The target is a peptidase S9 prolyl oligopeptidase catalytic domain-containing protein from a plant metagenome.

Target sequence: MITQTDRFRCAVVVAPVWPSWTGSPLLFTRNWQMMAQWTGVSVLDDPAAYVGLSAVFRAERVRTPVLLAVGDDDGMFLLGAIEQYNALRFAGKEVTLLRYPGQGHVFQGDGLRDLWQREMAYFDRHLKQDRRVAQASPSIPAGPK

Starting binder sequence: MSIDEALKKAKEEKNKPGFIIILTKKPTKDDLYRIHQRFDKLNKKRSKSGLPPPSIKILVEKD

Structure prediction before any mutation:
């Protein structure tokens, strides 16, 4: 989605799953079987098809700032979040990774409260508009349509 | 799209791999609470059904 469009000002992704289809079918038998069923070929027989389905290999096309958040106890999805973060970072993109010790796939307690605060701060930073909209103070005039 | 419309649309897509919320303006703290609350419910439902867990994607449009 964000690899195909420039319509978004920012993105927050929490507990990402399946950042690439090239690695996970080789690490987990269920993923091997499921993805081979969906695509009609295995990753070993047609790796190009799996690269084409994997958004991480289009990281260079991303123009949207991304905040990724993941719990350290989220198993294989921690690895996927790190993969996604590094793909964006190596492509020179604006990306932030937050890792939460003691959190699983669904954040709880103090970890969830901290995530809320960081989500708000992230949106404030990237969605900052004319804070005094009631003053009608255009920083950049709208051009002709 | 309002937060209520975005949450309704995300609920209607519950069987898909993502939990995607597309907004036209900055979410409030209450909006984020509601998004995470709905995600918790969706994750529990998918776990009971043996489905892969979802992720949260919150996307805010330009304009």
């Amino acid at each position: 989605m964000i690899t195909q469009t420039d319509r978004f000002r920012c993105a927050v992704v929490v507990a990402p799953v399946w950042p690439s289809w090239t690695g996970s079918p080789l690490l987990f038998t269920r993923n091997w079987q499921m993805m081979a069923q969906w695509t009609g070929v295995s990753v070993l027989d047609d790796p190009a098809a799996y690269v084409g389905l994997s958004a991480v290999f289009r990281a260079e096309r991303v123009r949207t700032p991304v905040l990724l958040a993941v719990g350290d106890d989220d198993g294989m999805f921690l690895l996927g979040a790190i993969e996604q973060y590094n793909a964006l970072r190596f492509a020179g993109k604006e990306v932030t990774l937050l890792r939460y010790p003691g959190q699983g796939h669904v954040f709880q307690g103090d970890g969830l409260r901290d995530l809320w605060q960081r989500e708000m701060a992230y949106f404030d930073r990237h969605l900052k508009q004319d804070r005094r909209v009631a003053q009608a103070s255009p920083s950049i005039p709208a051009g002709p349509k | 799209m309002s937060i209520d419309e975005a949450l309704k649309k995300a609920k209607e897509e519950k069987n898909k791999p993502g939990f995607i919320i597309i907004l036209t303006k900055k979410p409030t703290k209450d909006d984020l609470y509601r998004i995470h609350q709905r995600f918790d419910k969706l994750n529990k439902k998918r776990s009971k059904s043996g489905l892969p867990p979802p992720s949260i994607k919150i996307l805010v449009e330009k304009d």

All structures and binding effects here come from computation, not experiment.

Round 1 changes the starting binder's Leu32 to Tyr, Lys57 to Phe and Leu59 to Met, and predicted binding is far weaker. Helical Tyr32 adds contacts with target Trp116 and Phe123, while on the binder's strand Phe57 keeps target Val13 and Met59 gains Met1. However, binder His36 loses its hydrogen bond to target Glu119, perhaps because the bulky tyrosine crowds it. The starting design remains the template, the best so far, on which each round builds.

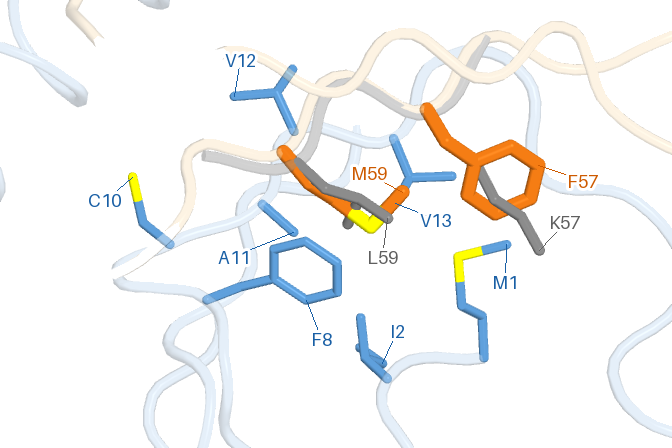
Leu59 to Met and Lys57 to Phe near target Met1, Phe8 and Val13, with old side chains gray, new ones orange and target residues blue. These views use one predicted model apiece and draw its polar contacts as dashes; only those that persist from model to model count as bonds in the text.

Round 2 substitutes Lys26 to Glu, Ile56 to Lys, Ile58 to Pro and Lys62 to Pro, and the variant is predicted to bind far worse. It cannot be placed reliably, so only the old contacts offer clues. Proline lacks an amide hydrogen and could disrupt position 58's backbone pairing with target Val12, while Glu26 would repel target Asp124, formerly a salt-bridge partner.

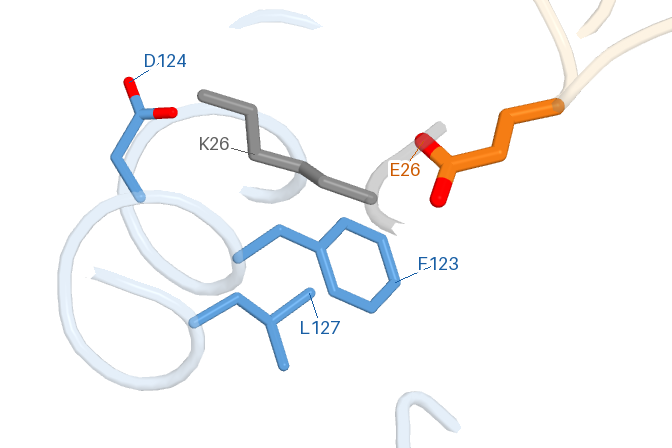
Lys26 to Glu, overlaid on the template's pose, beside target Phe123, Asp124 and Leu127.

Round 3 brings Phe39 to Tyr, Asn43 to Tyr, Ile56 to Leu and Val60 to Ile, and predicted binding is stronger. On the helix, Tyr39 hydrogen-bonds to target His105, and Tyr43 covers His105 as well as Val106. On the strand, Leu56 preserves pairing with target Val14, while the larger Ile60 adds Cys10 to its contacts with Phe123 and Leu127. Any of these could contribute, and all four enter the template.

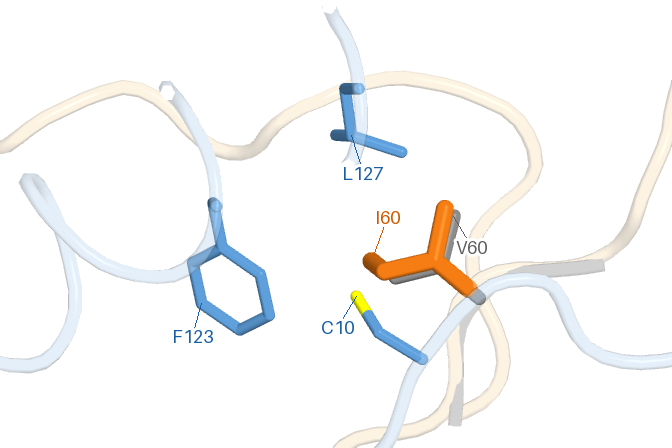
Val60 to Ile among target Cys10, Phe123 and Leu127.

In round 4, Arg38 to Ser, Leu42 to Glu, Tyr43 to Ser and Leu56 to Asn give much weaker predicted binding. Positions 38 and 42 make no lasting target contact. Ser43 only grazes target His105 and Val106, and binder Tyr39 also loses Val106. Asn56 keeps its backbone bond to target Val14 but loses the packing, suggesting that pairing needs hydrophobic support.

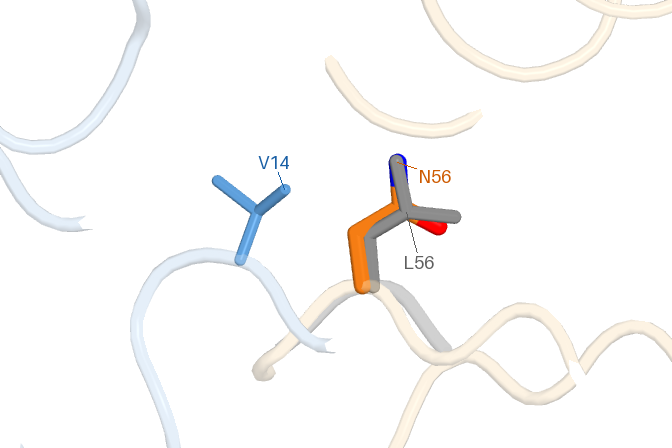
Leu56 to Asn beside target Val14.

Round 5, with Pro27 to Lys, Leu32 to Asp and Leu56 to Ala, is predicted to bind far worse. No dependable pose emerges. The original residues rest against target Phe123, Met120 and Val14, respectively, so two charges and a shortened side chain probably suit this nonpolar surface poorly.

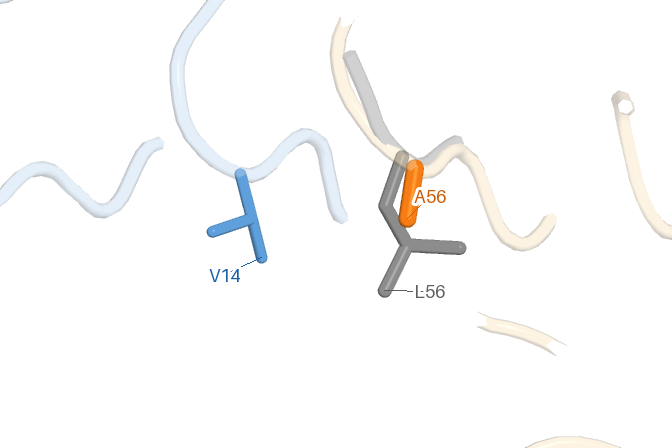
Leu56 to Ala next to target Val14.

Round 6 tries Ile22 to Arg, Tyr43 to Ser and Ile60 to Asn, and predicted binding is far weaker. Arg22 gives up target Phe8, Ser43 hardly reaches His105 and Val106, and Asn60 loses packing against Cys10 despite retaining its backbone bonds. Thinner packing at three separate sites is a plausible cause.

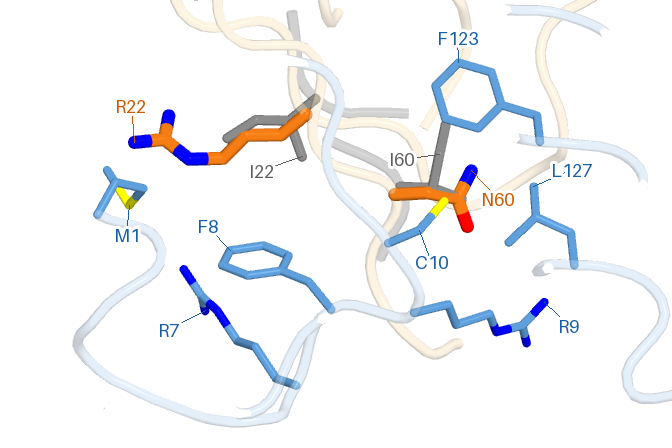
Ile60 to Asn and Ile22 to Arg with target Phe8, Cys10, Phe123 and Leu127.

With Tyr39 to Phe, Pro52 to Tyr, Ile58 to Ser and Lys62 to Asn, round 7 is predicted to bind much worse. Its placement is uncertain. Phe39 lacks the hydroxyl for bonding to target His105, but the starting design docks with that residue. Another suspect is Ser58, small and polar where isoleucine meets target Phe123.

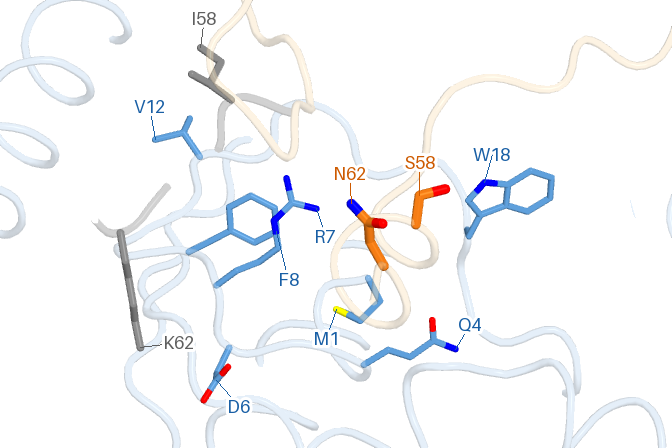
Lys62 to Asn and Ile58 to Ser, overlaid on the template's pose, near target Asp6, Arg7, Phe8 and Val12.

Round 8 combines Lys29 to Arg, Asp40 to Asn, Lys57 to Gln and Ile60 to Ser, and predicted binding is weaker. Asn40 and Gln57 retain their partners, but Arg29 only brushes target Met120 and Ser60 stops packing against Cys10. The binder shifts, and its Tyr39 loses target Val106, possibly because the strand is less firmly anchored.

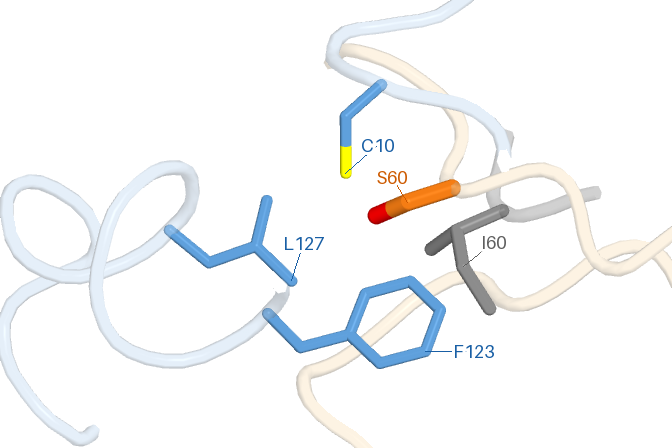
Ile60 to Ser among target Cys10, Phe123 and Leu127.

Round 9, with Lys11 to Glu, Tyr33 to Lys and Asp40 to Glu, is predicted to bind better. Glu11 makes no stable target contact, while helical Lys33 and Glu40 still meet target Trp116 and Val106, respectively. Binder Lys29 loosens from target Met120. Lysine can lie favorably along an aromatic ring, but the contacts do not explain the gain. All three substitutions join the template.

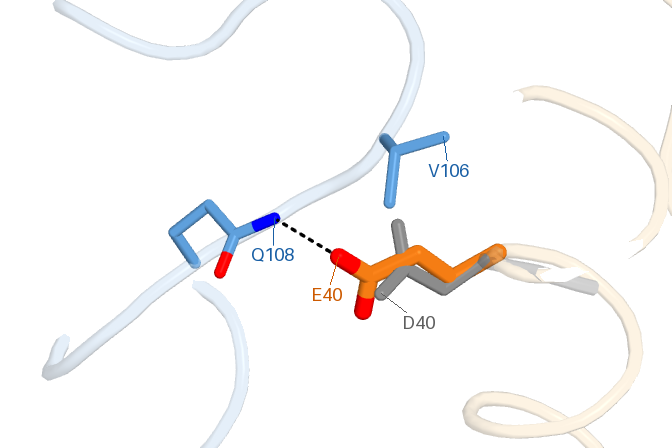
Asp40 to Glu near target Val106 and Gln108.

Round 10 introduces Lys26 to Arg, Lys29 to Arg, Ile60 to Thr and Lys62 to Glu, and predicted binding is weaker. Arg26 keeps the salt bridge to target Asp124 but leaves Phe123 and sits near positively charged Lys128. Thr60 loses packing against target Cys10. Glu62 forfeits hydrogen bonds to target Asp6 and Arg7, perhaps repelled by the aspartate.

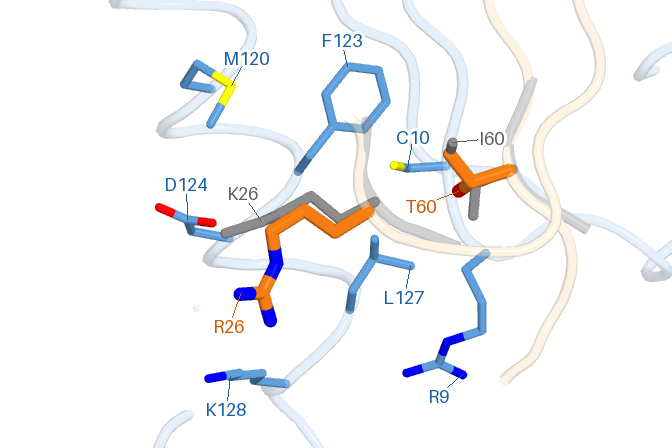
Ile60 to Thr and Lys26 to Arg with target Cys10, Phe123, Asp124 and Lys128.

In round 11, Ile22 to Pro, Lys25 to Glu, Tyr43 to Phe and Lys57 to Val leave predicted binding essentially unchanged. Phe43 still covers target His105 and Val106, suggesting that the ring matters more than the hydroxyl, and Val57 keeps Val13. Pro22 loses target Phe8, possibly offset by new hydrogen bonds from binder Ser55 to the target backbone at Ala15 and Val17. The template is retained.

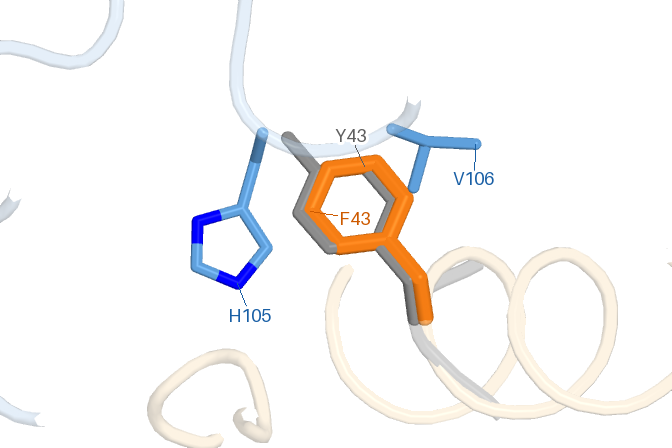
Tyr43 to Phe beside target His105 and Val106.

Round 12 makes Lys16 to Asp, Lys29 to Leu, Lys57 to Val and Asp63 to Asn, and predicted binding is stronger. Leu29 settles against target Trp116 and Met120, a hydrophobic patch that lysine only skims. Val57, well suited to a strand, keeps target Val13, while loop positions 16 and 63 make no lasting contact. Leu29 offers the clearest explanation, though it is not tested alone. All four carry forward.

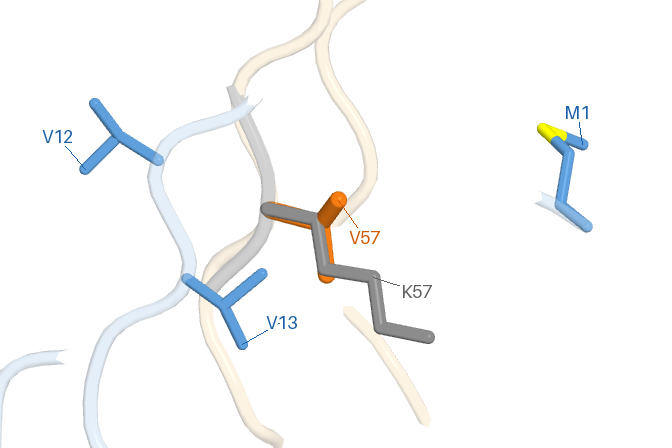
Lys57 to Val near target Met1, Val12 and Val13.

With Lys26 to Arg, Leu32 to Pro, Glu61 to Ser and Lys62 to Leu, round 13 is predicted to bind far worse. Pro32 loses target Glu119 and probably strains its own helix, and Arg26 again leaves target Phe123. Ser61 drops the salt bridge to target Arg7, and Leu62 abandons the Asp6 to Arg9 segment for Leu127, removing polar ties at the strand's end.

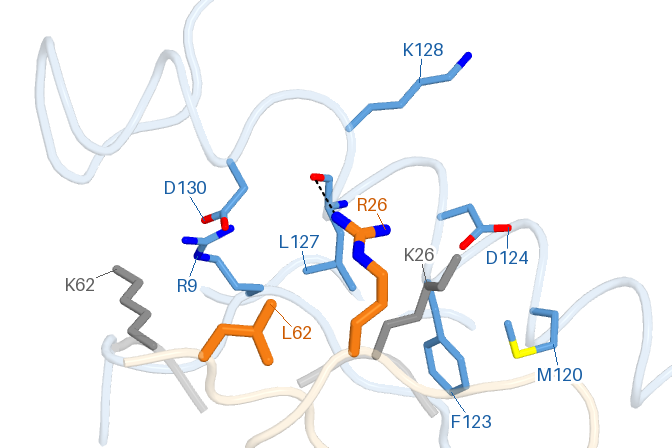
Lys26 to Arg and Lys62 to Leu with target Arg9, Phe123, Asp124 and Leu127.

Round 14 tests Leu32 to Val, Leu56 to Ile, Ile60 to Leu and Lys62 to Tyr, and predicted binding is weaker. Ile56 and Leu60 preserve the strand's contacts. Val32 trades target Glu119 for Trp116, and Tyr62 loses the hydrogen bond to target Asp6's backbone. That loss, or valine's poorer fit to a helix, may be responsible.

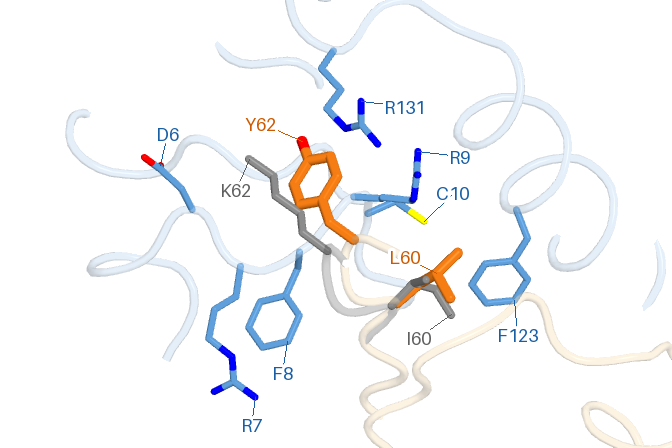
Ile60 to Leu and Lys62 to Tyr along target Asp6 through Cys10, with Phe123.

Round 15, with Ile22 to Leu, Lys33 to Tyr, Tyr39 to Trp and Lys62 to Tyr, is predicted to bind worse. Leu22 gains packing against target Phe8, and Tyr33 keeps Trp116. Trp39 reaches target Val14 and Ala15 but sacrifices hydrogen bonding to His105, as Tyr62 does to Asp6. Extra packing apparently does not repay these polar losses.

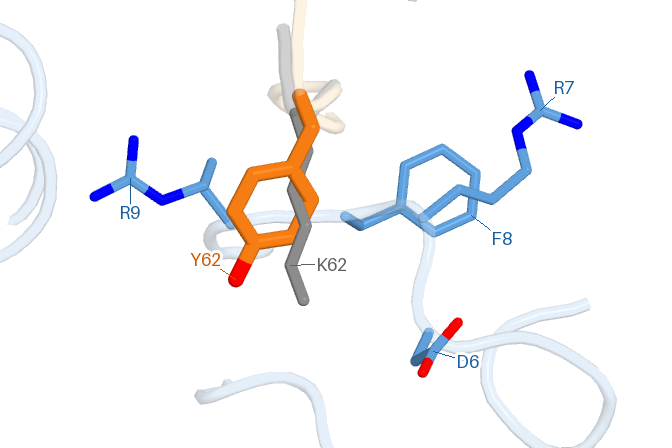
Lys62 to Tyr beside target Asp6, Arg7, Phe8 and Arg9.

Round 16 changes Asn15 to Gly, Leu23 to Glu and Arg38 to Ser, and predicted binding is weaker. None of the original residues steadily touches the target, but Glu23 now forms a salt bridge with target Arg7 and meets Phe8. Meanwhile binder Lys26 loses packing against target Phe123 and Asp124, and binder Ile60 against Leu127. The new bridge may come at the cost of established contacts.

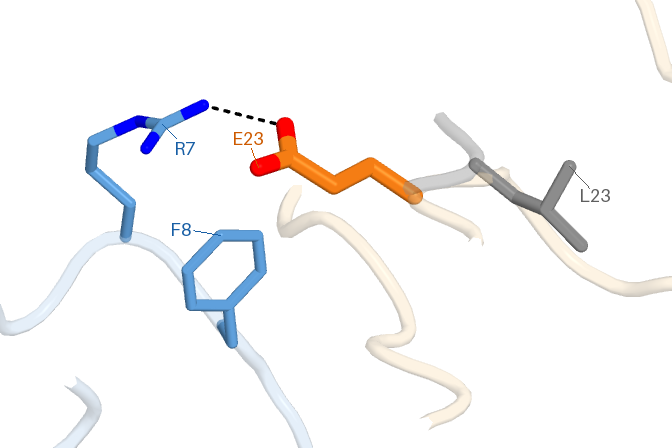
Leu23 to Glu near target Arg7 and Phe8, with the template overlaid on the new pose.

The best design comes from round 12, accumulates the substitutions of rounds 3, 9 and 12, and is predicted to bind far better than the start.

Final binder sequence: MSIDEALKKAEEEKNDPGFIIILTKKPTLDDLKRIHQRYEKLYKKRSKSGLPPPSLVILIEKN

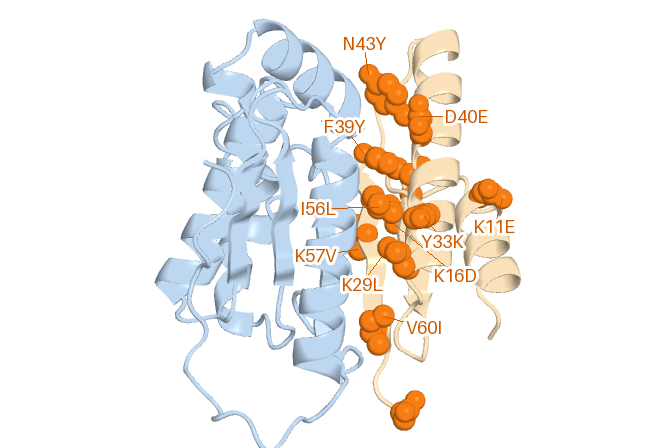
The final complex, with the target pale blue, the binder pale orange and side chains that differ from the start as orange spheres.

The predictions favor a binder strand that pairs with the target backbone from Arg7 to Val14, supported by hydrophobic side chains: Leu56 against target Val14, Ile58 against Phe123, and Ile60 among Cys10, Phe123 and Leu127. Charged residues border this core, with binder Glu61 meeting target Arg7, Lys62 meeting Asp6, and Lys26 meeting Asp124.

On the binder's helix, they favor leucines at 29 and 32 over the target's Trp116 and Met120 patch, with His36 bonding to target Glu119. The target's His105 and Val106 loop suits a hydrogen-bonding tyrosine at binder position 39 and an aromatic ring at 43. Because substitutions come in groups, these preferences are inferences. The predictions argue against proline within the contacting helix or paired strand, small polar residues at 43, 56, 58 and 60, replacing Leu32 or Lys62, and adding bulk at the expense of hydrogen bonds.